# A nanobody against the thiamine biosynthesis protein ThiS

Target, ThiS from Pseudomonadota: MANVVCAQRLGDVGPLEPATYRGETVRDVLDAAAVDYPRLKNYVLDDQGRVRKHVAIFVGGSMQPRETVLDTVLGDADDLYIMQALSGG

Starting nanobody: EVQLVESGGGVVQPGGSLRLSCAASGSTVSGNDTAWYRQAPGKQRELVALITGSGSEVSADSVKGRFTISRVNAKDTVYLQMNSLRPEDTALYYCYMDVVEDGENYDYWGQGTLVTVSS

Co-folded model of the target and the binder:
């Protein structure tokens, strides 16, 4: 079981309060959450199923590399946090 | 008018500690996502740590276990406790807040506080 929460700016894409979903990996949990939040996968993933460069994903409070995060195995009570990556500045 | 004012920066030895403060005025920190970003010379601004409006905390992998973000709603202040500082932590540290008003998100940035880690 993992909690999914999105940044406040993504309020029409995913959950703003922690919502619990089943899954062994980040990919599995995103698939489960996408049933409730149909815009979530299109926001996070490109047409090739890769995490878009403007998306940051945190597992257990720590930012994960975009290239490998979907296959990250989630432990019990891990939190998945999704936000828009801010670059430049 | 929303304003963010950082304080607490300075010069410390490697292994030292600093605590940064970000005082908000014109809005509350309760219920709003608030973060610390940093920018080292010649580098892009990067996220250091974020506390969500609901109180969840996330951080960059490079500072996990060393830096802690916290919020005191009654003071409208967000803190960054920085321990075990390294020379690569040297940067201008900015407070950021995403404020929702009338269904719109507004970005607010402070002017920054300088942290220098040098032997």
């Amino acid at each position: 079981m993992a909690n999914v929460v999105c940044a406040q700016r993504l309020g029409d894409v995913g959950p703003l309060e922690p919502a619990t979903y089943r899954g062994e990996t980040v990919r599995d949990v995103l698939d489960a959450a996408a049933v409730d939040y149909p815009r979530l996968k299109n926001y996070v993933l490109d047409d090739q199923g890769r995490v878009r460069k403007h998306v940051a994903i945190f597992v257990g409070g720590s930012m994960q590399p975009r290239e490998t995060v979907l296959d990250t195995v989630l432990g019990d009570a891990d939190d998945l946090y999704i936000m828009q990556a801010l670059s430049g500045g | 008018e929303v304003q963010l004012v950082e304080s607490g920066g300075g010069v410390v030895q490697p292994g030292g500690s600093l605590r940064l403060s970000c005082a908000a005025s014109g809005s509350t920190v309760s219920g709003n996502d608030t973060a610390w970003y940093r920018q080292a010379p010649g580098k892009q601004r990067e996220l250091v740590a974020l506390i969500t409006g609901s109180g969840s905390e996330v951080s960059a992998d490079s500072v996990k276990g060393r830096f802690t973000i916290s919020r005191v709603n009654a003071k409208d202040t967000v803190y960054l406790q920085m321990n075990s500082l390294r020379p690569e932590d040297t940067a201008l540290y900015y407070c950021y807040m995403d404020v929702v008003e009338d269904g719109e998100n507004y970005d607010y940035w402070g002017q920054g506080t300088l942290v220098t880690v040098s032997s």

The starting binder covers a target surface built from strands and loops. Its CDR2 lies against target F58, Y81 and M83 and the loop from G61 to M63. CDR1 and CDR3 meet target Q8, with binder D98 and D107 forming salt bridges to target R9, while binder Y37, Y96 and W109 gather around target L86. Numbering runs sequentially along each chain and follows no antibody scheme.

Every structure and outcome here is a computational prediction, and none is a laboratory measurement. Each round modifies the best design so far and is compared with it.

## The CDR2 strand and the R9 loop

Round 1 pairs the replacements V58F and N105S. Binder V58 rests on target F58, G61 and Y81, and binder N105 on target R9. The pair is disfavored by the calculation and dropped. The binder has no reliable placement, so there are no new contacts to read. A phenylalanine may be too bulky at position 58, but either replacement could be responsible.

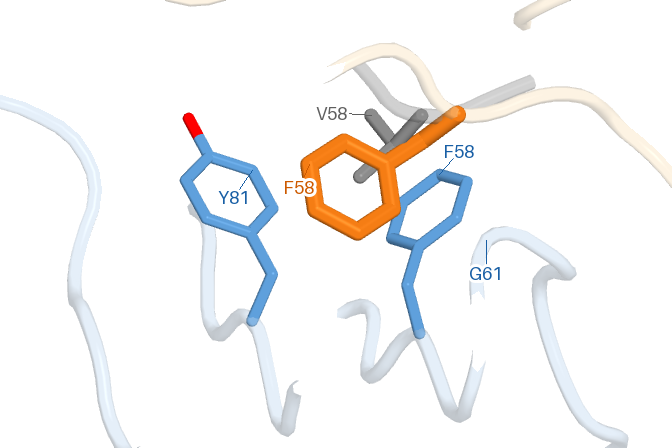
Binder V58F beside target F58, G61 and Y81, with the old side chain in gray, the new one in orange and target residues in blue. These views use one predicted model apiece and draw its polar contacts as dashes; only those that persist from model to model count as bonds in the text.

Round 2 makes N105F alone, putting an aromatic ring where the binder's asparagine leans on target R9. This is predicted to weaken binding, and the starting design stays. A ring can in principle stack on arginine, but the modelled pose is too uncertain to explain the result.

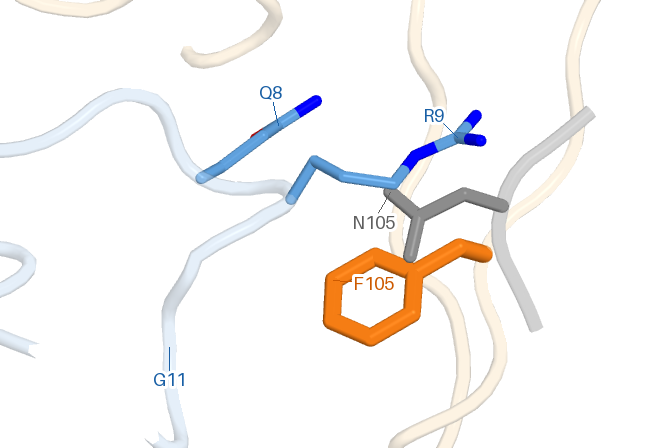
Binder N105F with target Q8, R9 and G11.

In round 3, S59T adds a methyl group to a binder residue whose backbone hydrogen-bonds to target G61 and M63, and D107E lengthens an acid paired with target R9. The variant is inferior by the score and is set aside. No dependable pose emerges. Both replacements are conservative, but either might disturb polar contacts that need precise geometry.

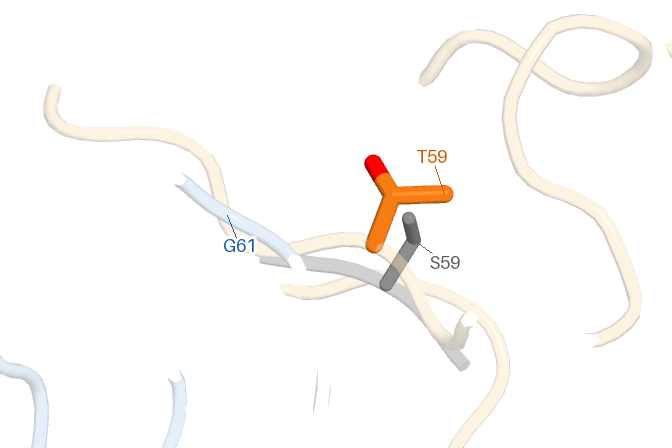
Binder S59T next to target G61.

Round 4 combines V100P and D107S in CDR3, where the valine touches target Q8 and the aspartate pairs with target R9. The modelled interface deteriorates, leaving the starting design in place. The binder's position is again uncertain. Serine lacks the charge for a salt bridge and proline restricts the backbone, so each is a plausible cause.

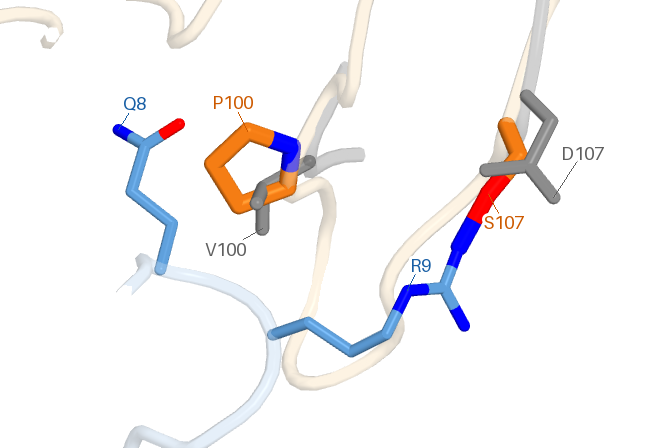
Binder V100P and D107S near target Q8 and R9.

## The surface around Y81

Round 5 introduces T52F and V58L. Binder T52 contacts only target Y81, while V58 sits against target F58, G61 and Y81. Together they are predicted to strengthen binding, and this becomes the best design so far. Binder F52 reaches target V5, C6 and A7 as well as Y81, and L58 stays on target F58 and Y81. Binder N32 gains a hydrogen bond to target Q8, while S59 loses its backbone bond to target G61. The likely gain is fuller coverage of a nonpolar patch, though the credit cannot be divided here.

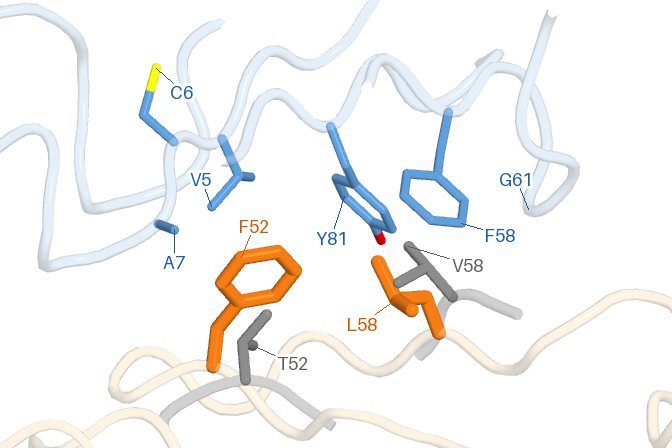
Binder T52F and V58L with target V5, C6, A7, F58, G61 and Y81.

Round 6 tries F52N and Y96M, replacing the binder's ring on target V5, C6, A7 and Y81 and its tyrosine on target L86. The calculation strongly disfavors the pair, and both aromatics are retained. The model cannot settle on a pose. A small polar amide probably suits the nonpolar patch poorly, and the change at position 96 may also contribute.

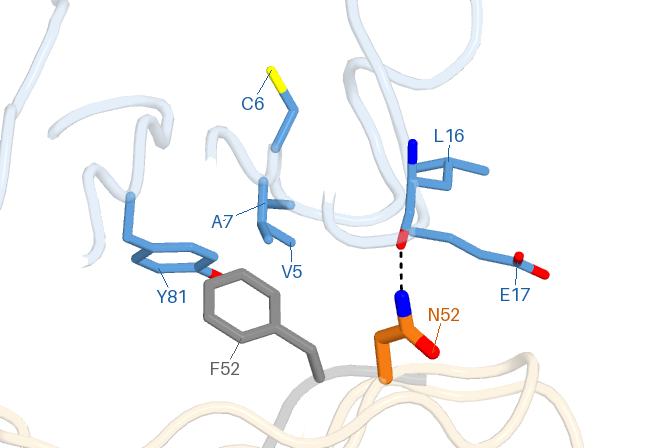
Binder F52N among target V5, C6, A7, L16, E17 and Y81.

Round 7 couples S54A with the reversion L58V. Binder S54 touches target E17, and L58 covers target F58 and Y81. The combination is predicted to be deleterious and is not kept. The alanine only grazes target L16 and E17. The valine regains target G61 and the backbone bond from binder S59 returns, but binder D98 loses a hydrogen bond to the backbone of target R9. Leucine may fill its site better, although the lost serine could matter too.

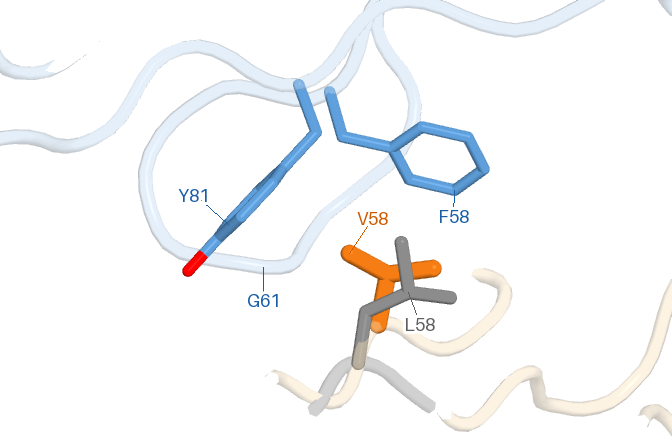
Binder L58V against target F58, G61 and Y81.

The replacements in round 8 are E57T, at a binder residue that only brushes target Y81, and D107E, at the salt bridge to target R9. By the score the result is inferior, so neither goes forward. Binder T57 makes a backbone hydrogen bond to target Y81 and E107 still pairs with R9, but binder D98 loses its own salt bridge to that arginine. The longer acid may upset an arrangement in which both aspartates share R9.

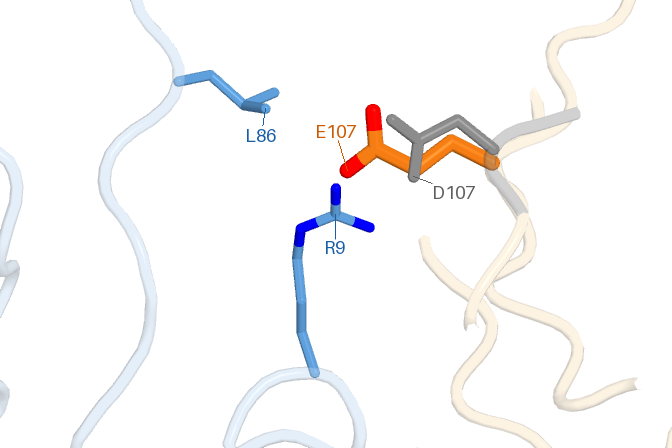
Binder D107E with target R9 and L86.

Round 9 makes F52M and S54V, changing the binder's ring over target V5, C6, A7 and Y81 and its serine beside target E17. Predicted binding weakens, and the round 5 design stands. Methionine keeps target V5 and Y81 but gives up C6 and A7, while the valine scarcely reaches target L16 and E17. A flexible chain seems to cover this patch less completely than a flat ring, though its effect is not isolated.

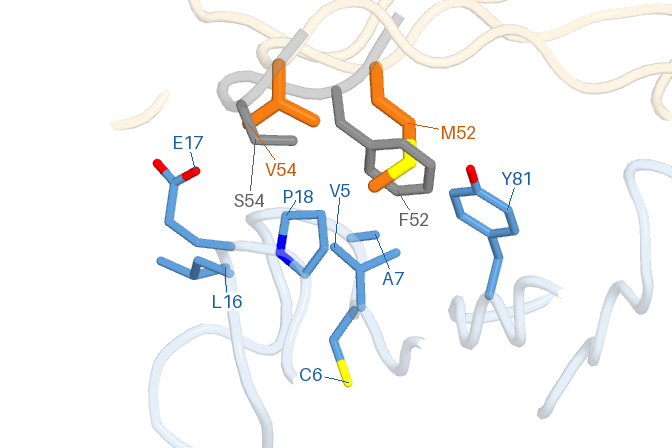
Binder F52M and S54V near target V5, C6, A7, L16, E17, P18 and Y81.

Round 10 brings S56V together with L58V. Both original binder residues lie on target Y81, and the leucine also meets target F58. This variant is disfavored by the calculation and discarded. Both valines still touch target Y81, V58 contacts target F58 and G61, and binder K64 loses a hydrogen bond to the G61 backbone. The reversion has now fared worse with different partners, which suggests that leucine is the better fit without proving it.

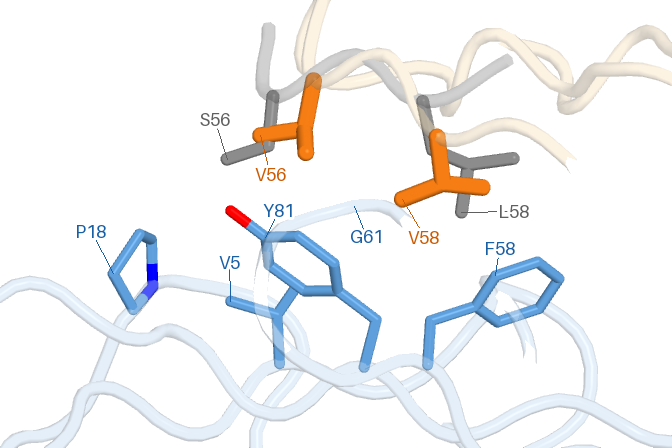
Binder S56V and L58V with target V5, P18, F58, G61 and Y81.

## CDR3 at Q8 and R9, CDR2 at F58 and Y81

Round 11 returns to N105F, at the binder asparagine that lies against target R9, now in a design carrying F52 and L58. The modelled interface improves, and the replacement joins the best design so far. The ring rests on target R9, plausibly shielding its long side chain. Farther away, binder E57 and D61 gain backbone hydrogen bonds to target Y81 and G61, while the bonds from binder D61 to target S62 and binder K64 to target G61 disappear. Since the same replacement was disfavored in round 2, its benefit appears to depend on the reshaped CDR2.

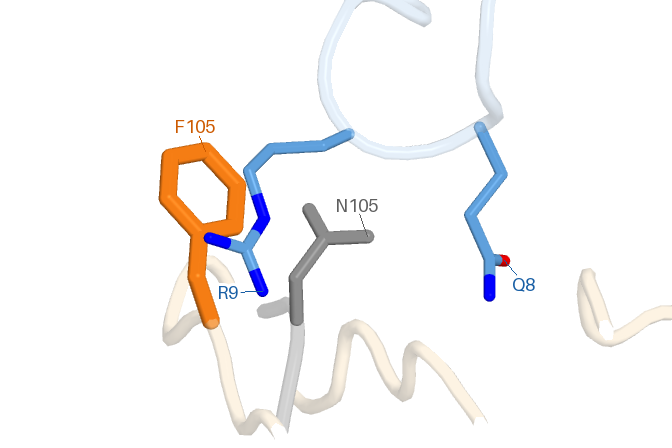
Binder N105F beside target Q8 and R9.

Round 12 tests V100L, enlarging a binder side chain that now touches target Q8 and R9. It is predicted to be neutral, and the valine stays. The leucine makes no lasting contact with the target, while binder F105 extends to target Q8. The ring may be making up for the lost packing.

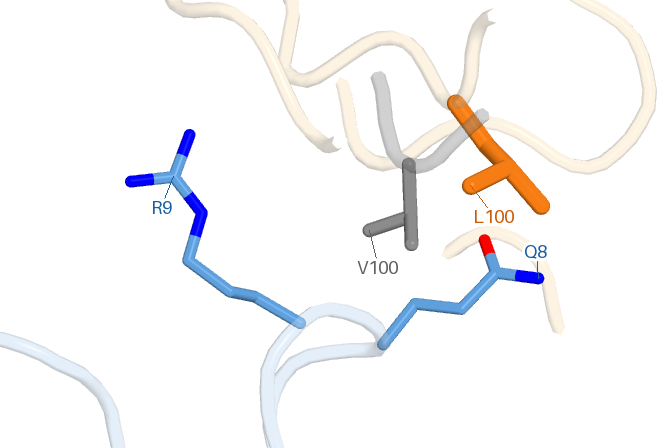
Binder V100L near target Q8 and R9.

In round 13, F52Y adds a hydroxyl to the binder ring that covers target V5, C6, A7 and Y81. This is predicted to weaken binding sharply, so phenylalanine is retained. Without a trustworthy pose the reason can only be inferred: the site may have no room for the hydroxyl, or no partner to repay burying it.

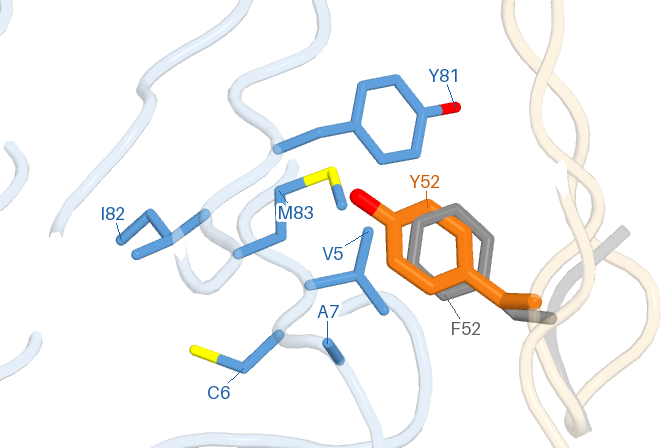
Binder F52Y among target V5, C6, A7, Y81, I82 and M83.

Round 14 makes L58A, shortening the binder side chain that lies on target F58 and Y81. The variant is far inferior by the score and is dropped. No well-defined pose remains. A methyl group probably leaves a gap against the target's aromatic rings, and because this replacement is made alone, it shows that the prediction depends on side-chain bulk here.

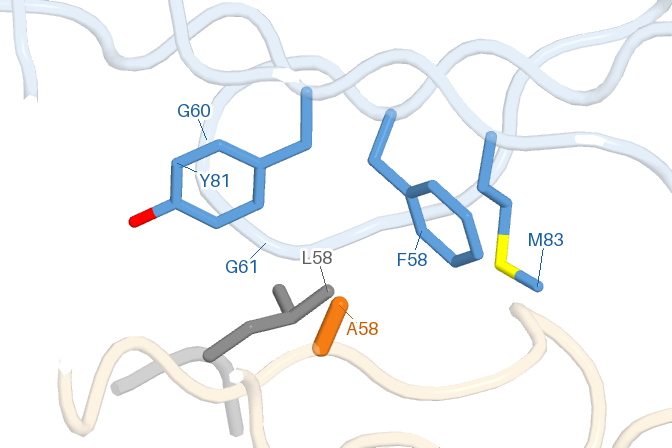
Binder L58A with target F58, G60, G61, Y81 and M83.

Round 15 repeats V100L and adds the charge reversal E104K. Binder V100 touches target Q8 and R9, whereas E104 has no persistent target contact. The calculation rates the variant about level with the best design so far, which is kept. The leucine only skims target Q8, binder F105 again reaches Q8, and the lysine stays clear of the target. Both positions appear peripheral.

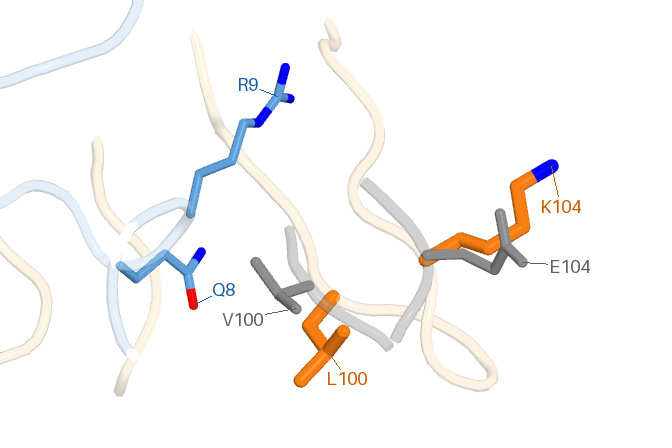
Binder V100L and E104K with target Q8 and R9.

## The strand from Y81 to Q84

Round 16 combines L50Y and G53S. Binder L50 by now makes only glancing contact with target M83, and G53 has no regular partner. The pair is predicted to be beneficial, and both replacements are carried forward. Binder Y50 lies on target M83 and hydrogen-bonds to target Q84, while S53 just brushes target Q8. Binder L58 also gains M83, and binder D98 gives up a hydrogen bond to Q84. Tyrosine offers a ring for the methionine and a hydroxyl for the glutamine, making it the likelier contributor, although it is never tested alone.

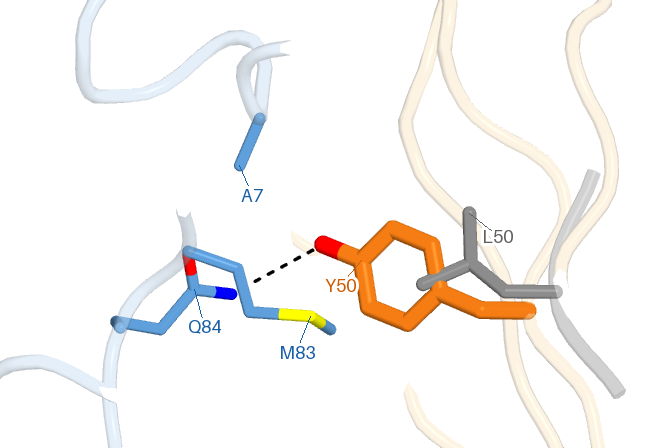
Binder L50Y with target A7, M83 and Q84.

Round 17 tries F52L and F105H. Binder F52 now spans target V5, C6, A7, Y81 and M83, and F105 lies on target Q8 and R9. The modelled interface deteriorates markedly, and both phenylalanines stay. Histidine preserves the contacts at position 105, but leucine keeps only target A7 and Y81. Hydrogen bonds from binder N32, Y50 and E57 to target Q8, Q84 and Y81, respectively, also vanish. This points toward reduced coverage at position 52, without clearing the histidine.

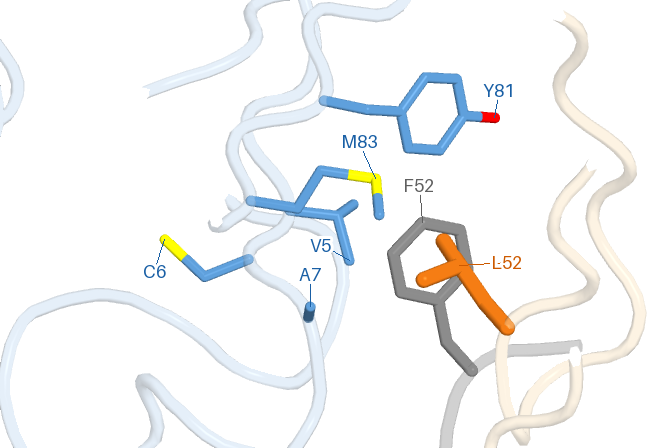
Binder F52L against target V5, C6, A7, Y81 and M83.

Round 18 pairs L58N with Y96W. Binder L58 sits on target F58, Y81 and M83, and Y96 at this stage hydrogen-bonds to target Q84. The replacements are predicted to be strongly deleterious and are not adopted. The model gives no credible placement. Asparagine would put a polar group into a hydrophobic site, and tryptophan would trade the hydroxyl for extra bulk, so either could account for the decline.

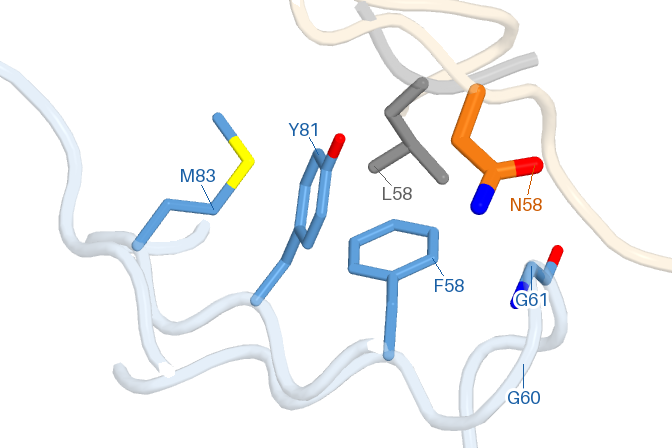
Binder L58N with target F58, G60, G61, Y81 and M83.

Round 19 makes Y96S alone, at the binder tyrosine bonded to target Q84. The calculation disfavors it heavily, and tyrosine is kept. Serine makes no sustained contact with the target. Binder Y50 loses its bond to target Q84, E57 its backbone bond to target Y81, and L58 its contact with target M83. The tyrosine's ring probably both carries the hydroxyl out to Q84 and supports the neighboring contacts.

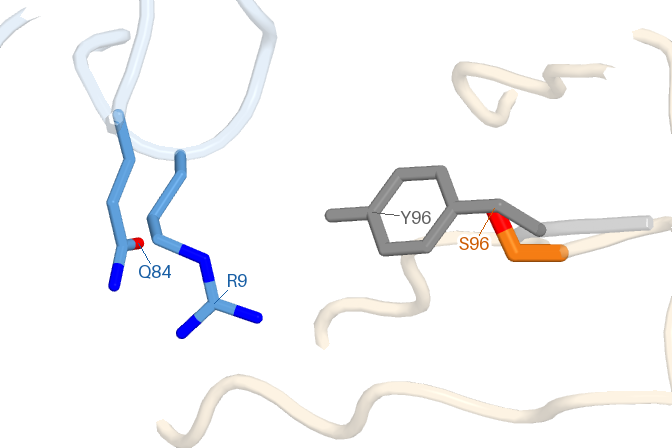
Binder Y96S near target R9 and Q84.

## The whole interface

The best design overall comes from round 16 and carries L50Y, T52F, G53S, V58L and N105F. It is far superior to the starting nanobody by the score, although its predicted interface is only moderately confident.

Final nanobody: EVQLVESGGGVVQPGGSLRLSCAASGSTVSGNDTAWYRQAPGKQRELVAYIFSSGSELSADSVKGRFTISRVNAKDTVYLQMNSLRPEDTALYYCYMDVVEDGEFYDYWGQGTLVTVSS

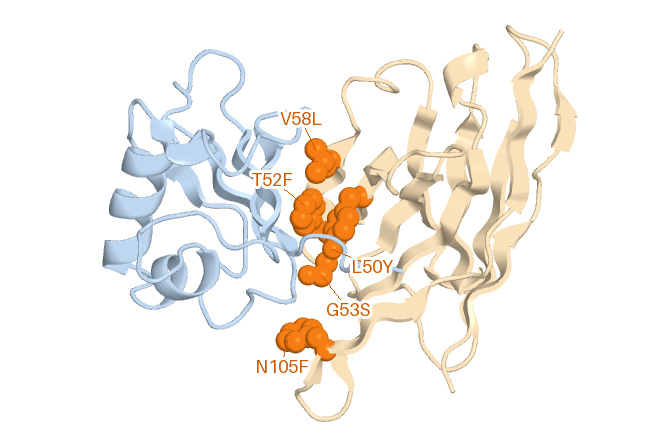
The final complex, with the target in pale blue, the binder in pale orange and the side chains that differ from the start as orange spheres.

The predictions favor close hydrophobic coverage from CDR2. Binder position 52 does best as phenylalanine, spread across target V5, C6, A7, Y81 and M83. Tyrosine is strongly disfavored there, and variants carrying asparagine, methionine or leucine also fall behind. Position 58 does best as leucine, against target F58, Y81 and M83. Alanine appears too small, and valine, asparagine and phenylalanine, each tried alongside another replacement, offer no advantage.

Around target M83 and Q84, the calculation favors tyrosines at binder positions 50 and 96, both able to reach the glutamine with a hydroxyl. The evidence is most direct at 96, where shortening the side chain to serine is costly.

At target Q8 and R9, the preferred arrangement keeps aspartates at binder positions 98 and 107 and adds phenylalanine at 105 once F52 and L58 are present. Binder N32 and D33 hydrogen-bond to target Q8, and framework residues Y37, R45 and W109 enclose target L86, though none of these is varied. Binder positions 100 and 104 tolerate leucine and lysine, respectively. The predictions advise against polar or undersized side chains at 52 and 58, removing the ring at 96, and lengthening or neutralizing the acid at 107.